Substitutions in a minibinder against the PH domain of phospholipase C delta-4

The target is the PH domain of human 1-phosphatidylinositol 4,5-bisphosphate phosphodiesterase delta-4.

Target sequence: LLMQEGMPMRKVRSKSWKKLRYFRLQNDGMTVWHARQARGSAKPSFSISDVETIRNGHDSELLRSLAEELPLEQGFTIVFHGRRSNLDLMANSVEEAQIWMRGLQLLVD

Starting binder sequence: SLADLKEIVDQFLNNFKEDLEEFIFDLFKLSTQLFFTGSSEAAQKIKKDINDFKKHLKDLFDKFIKDLKQERKEEEARRAAGLPPN

Predicted structure:
């Protein structure tokens, strides 16, 4: 999967706190890791087993509040089981967002 | 219930810790850049990053308070309906 090669995406925590991180699906297909730099130290971000569903960016109140700055078509939200906060992400392109949304949904199913 | 309250507090603390670590890392990188280059651009970025993180902290605290109030409201509704604690 292209997700195993790693992609830069913005991690959107609030209107004022958006940080670029490099996300990569590990080779076993079970864990997504992230790093501050393309070649920097990576650490676990989430496990596929923790993911409840993947939502389009239009369904995220936070991402919608940023629609003037960031194209919603590049955004998506990872919803986790339990009380864990959603993870709102903004890819660099619609194609990359679709790769992650479709790929993650397949792995969750 | 106390388990739900603990989860809300733990979620806030984990979010805060992660975001604080990111802020400290950003400051370290920008401070290093300023130290070695003397760039006014680097100084401006530090100032912006501090301001942005302050705004973000307000959002985190506001959400935490909102979550606590919502849990209290749900607990009161369960009690009024005769249901067991969540």
């Amino acid at each position: 999967l292209l997700m195993q090669e790693g992609m830069p995406m913005r991690k959107v925590r609030s209107k004022s706190w958006k940080k670029l991180r490099y996300f990569r699906l590990q080779n076993d297909g079970m864990t997504v890791w992230h790093a501050r730099q393309a070649r920097g130290s990576a650490k676990p971000s989430f496990s596929i087993s923790d993911v409840e569903t993947i939502r389009n960016g239009h369904d995220s109140e936070l991402l919608r509040s940023l629609a003037e700055e960031l194209p919603l078509e590049q955004g998506f939200t990872i919803v986790f089981h339990g009380r864990r906060s959603n993870l709102d992400l903004m890819a660099n392109s619609v194609e990359e967002a679709q790769i992650w949304m479709r790929g993650l949904q397949l792995l969750v199913d | 219930s106390l388990a739900d309250l603990k989860e809300i507090v733990d979620q806030f603390l984990n979010n805060f810790k992660e975001d604080l670590e990111e802020f400290i890392f950003d400051l370290f990188k920008l401070s290093t850049q300023l130290f070695f280059t003397g760039s006014s651009e680097a100084a401006q970025k530090i100032k912006k990053d501090i301001n942005d993180f302050k705004k973000h902290l307000k959002d985190l605290f506001d959400k935490f308070i909102k979550d606590l109030k919502q849990e209290r409201k749900e607990e009161e509704a369960r009690r009024a309906a005769g249901l067991p604690p969540n």

All structures and outcomes here are computed predictions, not laboratory measurements.

1. The L60S form of the binder is predicted to grip the target about as tightly as the starting design. Position 60 lies in helix 2, and neither leucine nor serine makes steady contact with the target there, which probably explains the tolerance. The neighboring binder residue D59 stops touching target S14, at no evident cost. The starting design remains the parent sequence, the best so far and the basis for the next trial.

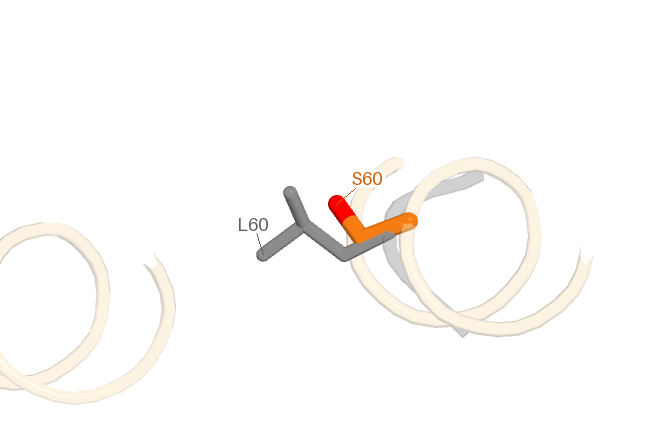
Close-up of L60S, with the old side chain in gray and the new one in orange; target residues, otherwise blue, are too distant to be drawn. In every panel, a dashed line is a polar contact in that particular model; the text follows the consensus of the predictions, so the two can differ.

2. After E18I, the binder is expected to bind more loosely. E18, in helix 1, has no steady partner on the target, and the isoleucine variant cannot be placed with confidence, so the contacts do not explain the result. One possibility is that an acidic side chain here helps attract a site rich in lysine and arginine. The substitution is dropped.

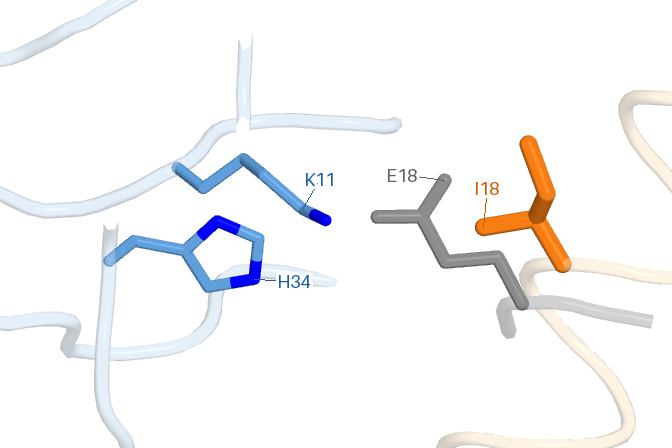
E18I on the binder, shown with target K11 and H34.

3. Next to the parent sequence, the D49W variant is predicted to bind the target worse. D49, in helix 2, lies against target W17 and forms a salt bridge with target K19. The variant has no reliable bound arrangement, but a plausible reading is that the large indole ring crowds the space beside those two residues. The parent sequence keeps D49.

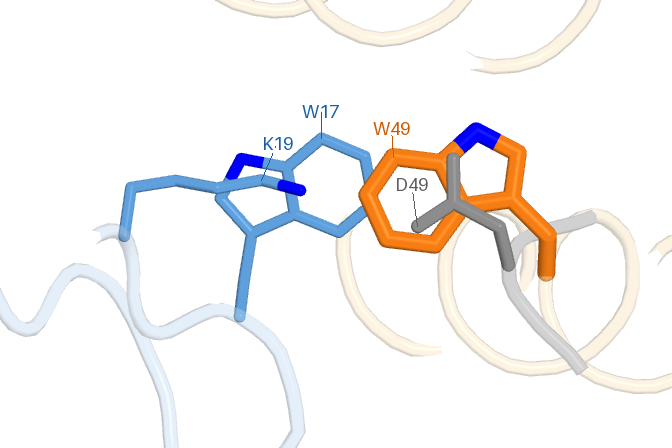
D49W on the binder, shown with target W17 and K19.

4. For the E22W variant, computed affinity for the target falls relative to the parent sequence. From helix 1, E22 forms salt bridges with target K11 and R21, rests against that arginine and hydrogen-bonds to target W17. How the variant sits is uncertain. Tryptophan is probably too bulky for this polar cluster and cannot accept hydrogen bonds as glutamate does. It is not carried forward.

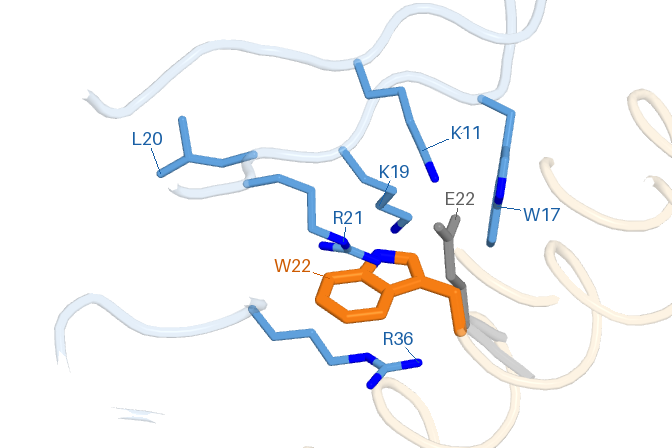
E22W laid onto the parent sequence's pose, with target K11, W17, K19, L20, R21 and R36.

5. Relative to the parent sequence, E7F with K29S seems to leave predicted complex formation about unaffected. Both positions are in helix 1. F7 gives up the glutamate's salt bridge to target R83 but still lies against that arginine, so an aromatic contact may be replacing an ionic one. Position 29 goes from grazing target Q37 to grazing target R36, and binder D52 loses its backbone hydrogen bond with target S16. The parent sequence is unchanged.

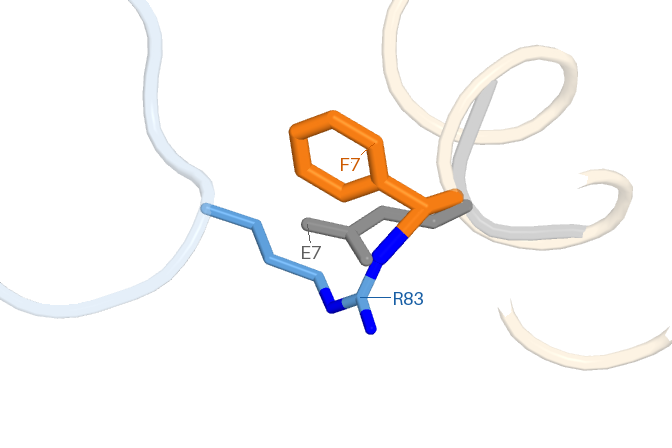
E7F beside target R83, with the old binder laid onto the new pose.

6. The modelled interaction made by the D19A, D52S and E71H variant loses strength against the parent sequence. Before substitution, D19 in helix 1 pairs with target R13. In helix 2, E71 pairs with target R83, while D52 touches target W17 and shares a backbone hydrogen bond with target S16. Removing three acids may weaken attraction to this basic surface, but the variant's contacts are unresolved and no single substitution can be blamed. None is kept.

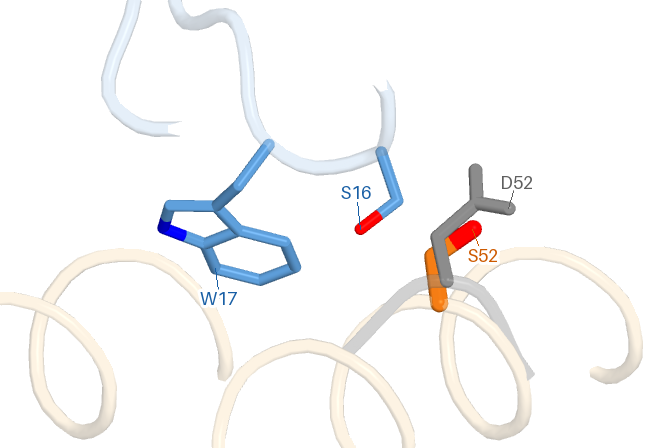
D52S on the binder, shown with target S16 and W17.

7. The F53V form of the binder is predicted to grip the target far less tightly. F53, in helix 2, sets its ring against target W17, and with valine no dependable complex emerges. The short, branched side chain probably cannot reach the tryptophan, and it also suits a helix less well. So large a loss from one substitution suggests that this contact is central, and F53 stays.

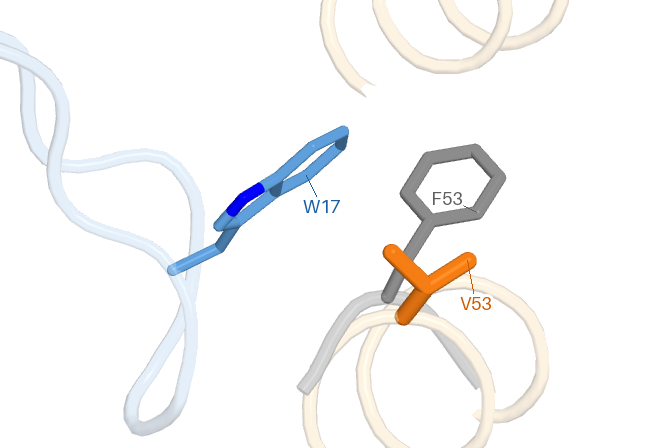
F53V on the binder, shown with target W17.

8. After A81S, the binder is expected to bind much as before. Position 81 is near the far end of helix 2, where neither alanine nor serine engages the target in a sustained way. A small change away from the interface would be expected to matter little, and the parent sequence stands.

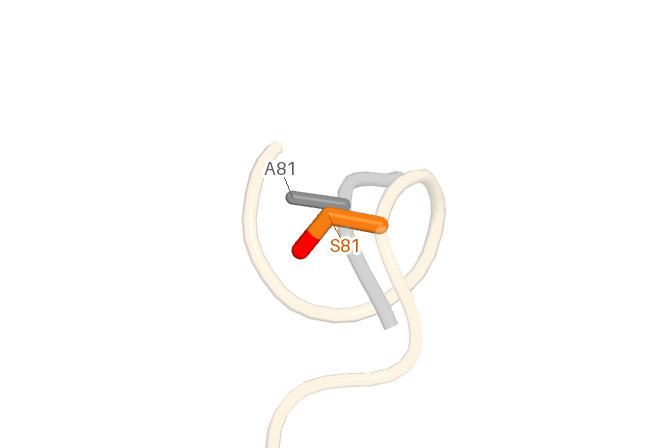
A81S on the binder, with no target residue near enough to be drawn.

9. Next to the parent sequence, the variant with E18H and D19L is predicted to bind the target far worse. Of these adjacent helix 1 acids, only D19 has a steady contact, its salt bridge to target R13, which leucine cannot form. The variant's placement is unreliable. The result agrees with trials 2 and 6 in suggesting that this stretch needs negative charge, though each substitution's share is unknown. Both are discarded.

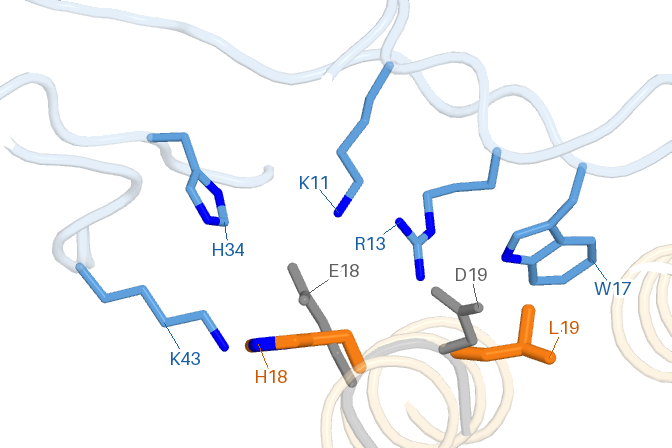
E18H and D19L laid onto the parent sequence's pose, with target K11, R13, W17, H34 and K43.

10. For the variant with Q11S and H56Y, predicted affinity falls relative to the parent sequence. Q11, in helix 1, hydrogen-bonds to target S85. H56, in helix 2, nestles against target R13 and W17, with a hydrogen bond to target S14 and a backbone one with target S16. The new contacts cannot be established. Serine may be too short, or tyrosine too large for the histidine's niche, and neither is retained.

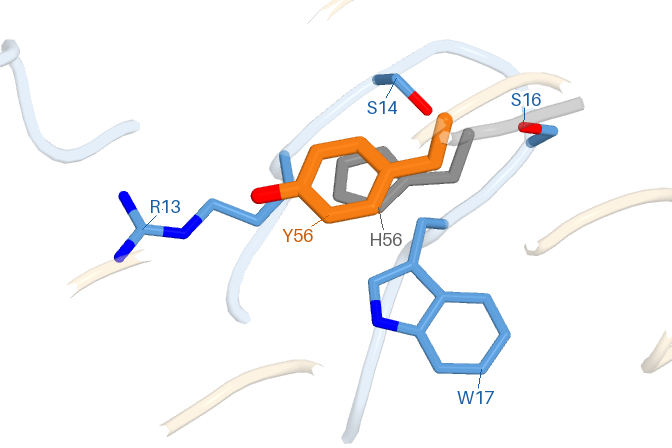
H56Y on the binder, shown with target R13, S14, S16 and W17.

11. Relative to the parent sequence, K29L with H56Y is predicted to disfavor complex formation. Again there is no trustworthy bound structure. K29 only brushes target Q37, whereas H56 is closely engaged with the target between R13 and W17. As the substitution shared with trial 10, H56Y is the likelier cause, although it is not tested alone. The parent sequence is unchanged.

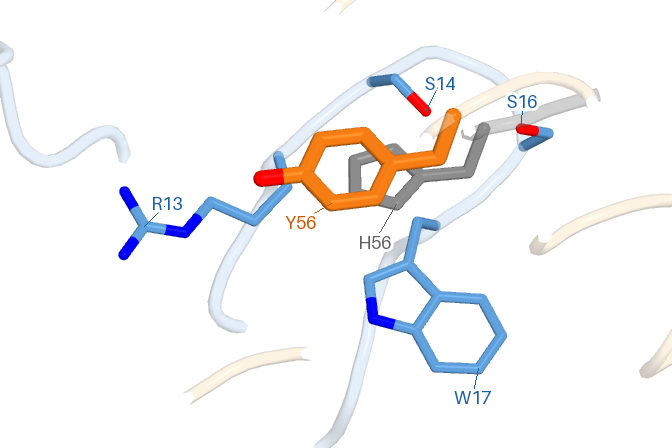
H56Y in the trial 11 variant, shown with target R13, S14, S16 and W17.

12. The modelled interaction made by the D19P and D59E variant loses a great deal of strength against the parent sequence. D19 pairs with target R13 and D59, in helix 2, touches target S14; where their replacements lie is unclear. D59E is chemically mild, while proline removes a charge and tends to break a helix. That makes D19P the more plausible cause, and neither is adopted.

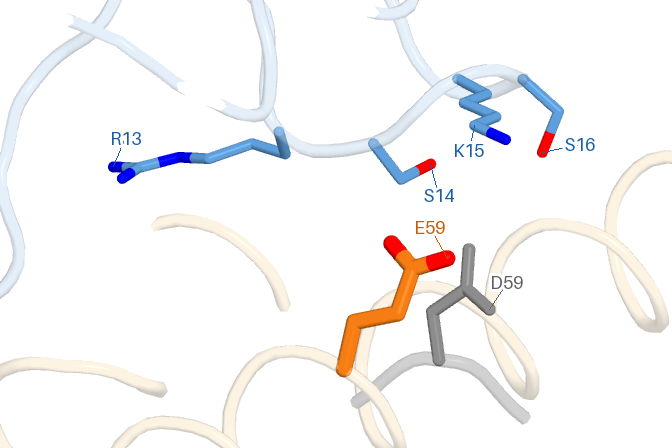
D59E on the binder, shown with target R13, S14, K15 and S16.

13. The form of the binder with E7F and E71L is predicted to grip the target far more tightly. Both glutamates give up salt bridges to target R83. F7 now lies against target R83 and R84, L71 just brushes R83, and binder E74 takes over the ionic pairing with it. Binder Q11 gains a hydrogen bond to the backbone of target S85, and binder F25 reaches target Q37. Binder N15, D49 and K55 lose contacts with target S85, W17 and S16, respectively. Since E7F with K29S is neutral in trial 5, the gain may come from L71 or from the pair, perhaps by giving the arginines a nonpolar surface to rest on. This variant becomes the parent sequence.

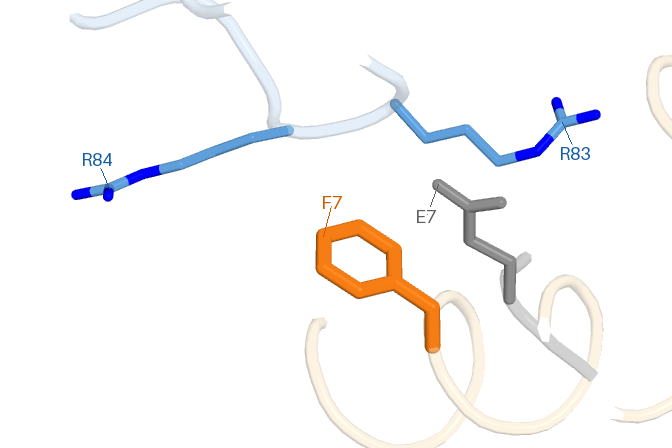
E7F on the binder, shown with target R83 and R84.

14. After E22D, the binder is expected to bind tighter. The shorter acid keeps the salt bridge to target R21 and a contact with target K19, swaps target K11 for R36 as its other ionic partner, and loses the hydrogen bond to target W17. Binder D49 regains contact with that tryptophan, while binder N15 loses a hydrogen bond to target R13 and binder F25 leaves target Q37. Aspartate may fit between the two arginines more comfortably than glutamate. E22D joins the parent sequence.

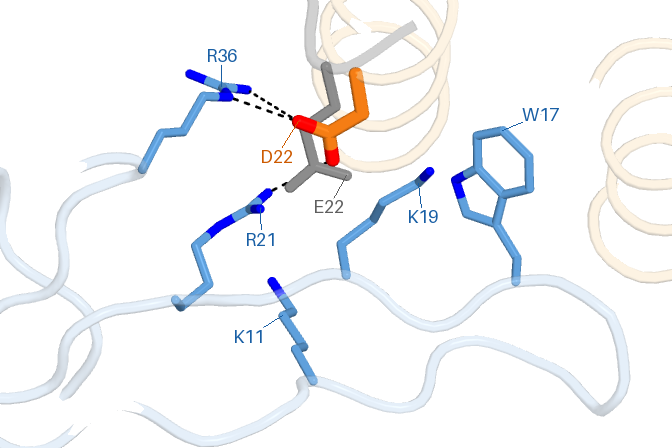
E22D on the binder, shown with target K11, W17, K19, R21 and R36.

15. Next to the parent sequence, the variant with D19N and K63R is predicted to bind the target worse. N19 still meets target R13, but a hydrogen bond replaces the salt bridge and contact with target W17 disappears. In helix 2, position 63 shifts its hydrogen bond from target S85 to the backbone of target R13. Binder E18 gains a salt bridge to that arginine as binder N15 loses touch with it. Loss of charge at 19 would fit trials 6, 9 and 12, though K63R may contribute. Neither is kept.

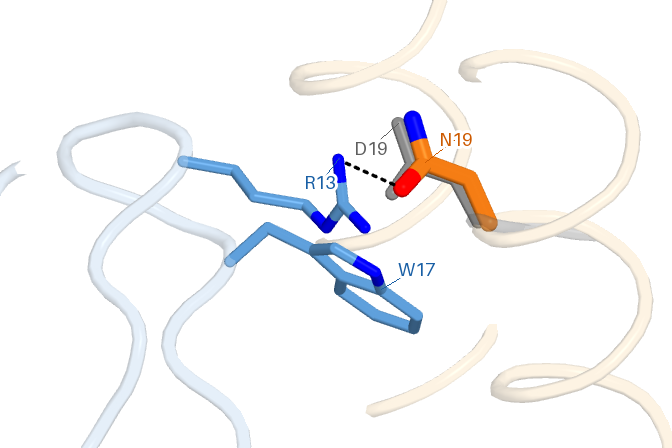
D19N on the binder, shown with target R13 and W17.

16. For the variant with F53L and L71M, computed affinity falls relative to the parent sequence. L53 still touches target W17, while M71 loses the leucine's faint contact with target R83. Binder D22, D49 and D59 stop resting against target K19, W17 and S14, respectively, and new links from binder E21, D22 and F25 to target K43, K11 and R36 apparently do not compensate. Together with trial 7, this suggests a preference for an aromatic ring at 53, although L71M may share the blame. The parent sequence stands.

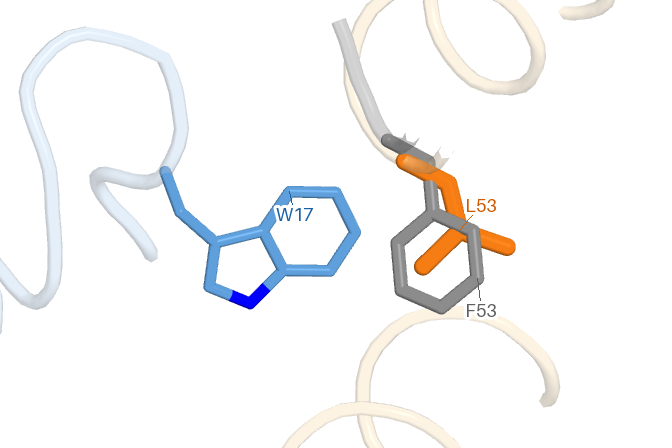
F53L on the binder, shown with target W17.

17. Relative to the parent sequence, the combination of D22Q, D49L and L60S is predicted to favor complex formation. Q22 trades the aspartate's salt bridges for a hydrogen bond to target R21 and lies against target W17, K19 and R36. L49 keeps the contact with target W17, now with a nonpolar side chain that should suit the ring. Position 60 skims target R13 either way. Binder E21 gains a salt bridge to target K43 and binder F25 settles against target R36 and Q37, while binder D19 and D59 release target W17 and S14. L60S is neutral in trial 1, so the gain probably arises at 22, 49 or both. All three enter the parent sequence.

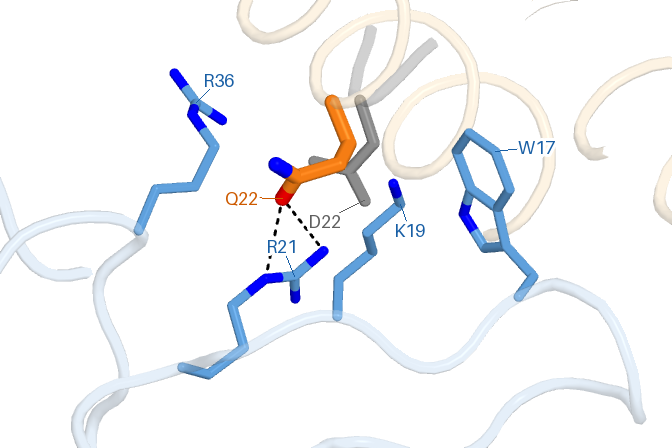
D22Q on the binder, shown with target W17, K19, R21 and R36.

18. The modelled interaction made by the I8H, L49Y and E74Y variant loses much strength against the parent sequence. Position 8, in helix 1, loses its slight contact with target R83, and position 74, in helix 2, loses its salt bridge to that residue. Y49 touches target W17 and K19 and hydrogen-bonds to the lysine, and binder D19 gains a hydrogen bond to the tryptophan. However, binder F7, Q11 and E21 lose their links to target R84, the S85 backbone and K43. A loosened hold on the target's R83 loop is a plausible cause, as is excess bulk at 49, echoing trial 3. None is retained.

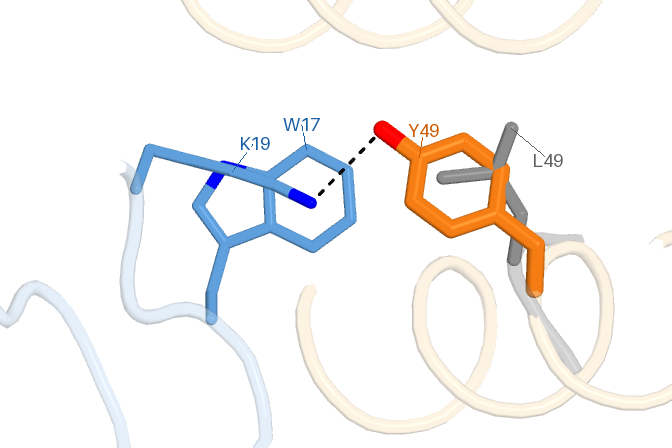
L49Y on the binder, shown with target W17 and K19.

The best design overall comes from trial 17. It differs from the start by E7F, E22Q, D49L, L60S and E71L, is predicted to bind far better, and has a confidently modelled interface.

Final binder sequence: SLADLKFIVDQFLNNFKEDLEQFIFDLFKLSTQLFFTGSSEAAQKIKKLINDFKKHLKDSFDKFIKDLKQLRKEEEARRAAGLPPN

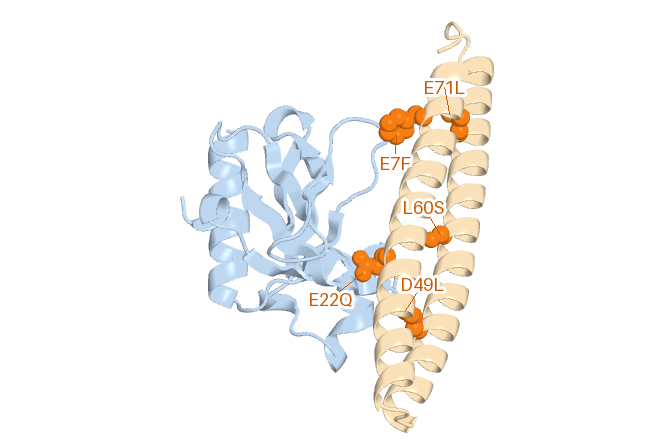
The final complex, with the target in pale blue, the binder in pale orange and the side chains that differ from the start as orange spheres.

The predictions favor a binder that surrounds target W17 with well-fitted side chains and meets the nearby basic residues with acids. Binder F23, L49, D52, F53 and H56 all touch that tryptophan. Among the residues tried, the best designs have phenylalanine at 53, histidine at 56 and leucine at 49. Position 22 suits a modest polar side chain that reaches target R21, and it need not be charged.

Along helix 1, the final design pairs E18 with target K11 and R21, D19 with target R13, E21 with target K43 and D26 with target K19; of these acids, only E18 and D19 are probed by substitution. At the target's R83 to S85 loop, the favored arrangement combines nonpolar F7 and L71 with salt bridges from D4 and E74 and hydrogen bonds from Q11.

The predictions argue against large aromatics at 22 or 49, smaller aliphatic residues at 53 and loss of the acid at 18. On the less direct evidence of combined substitutions, they also disfavor tyrosine at 56 and removal of the acid at 19 or 74.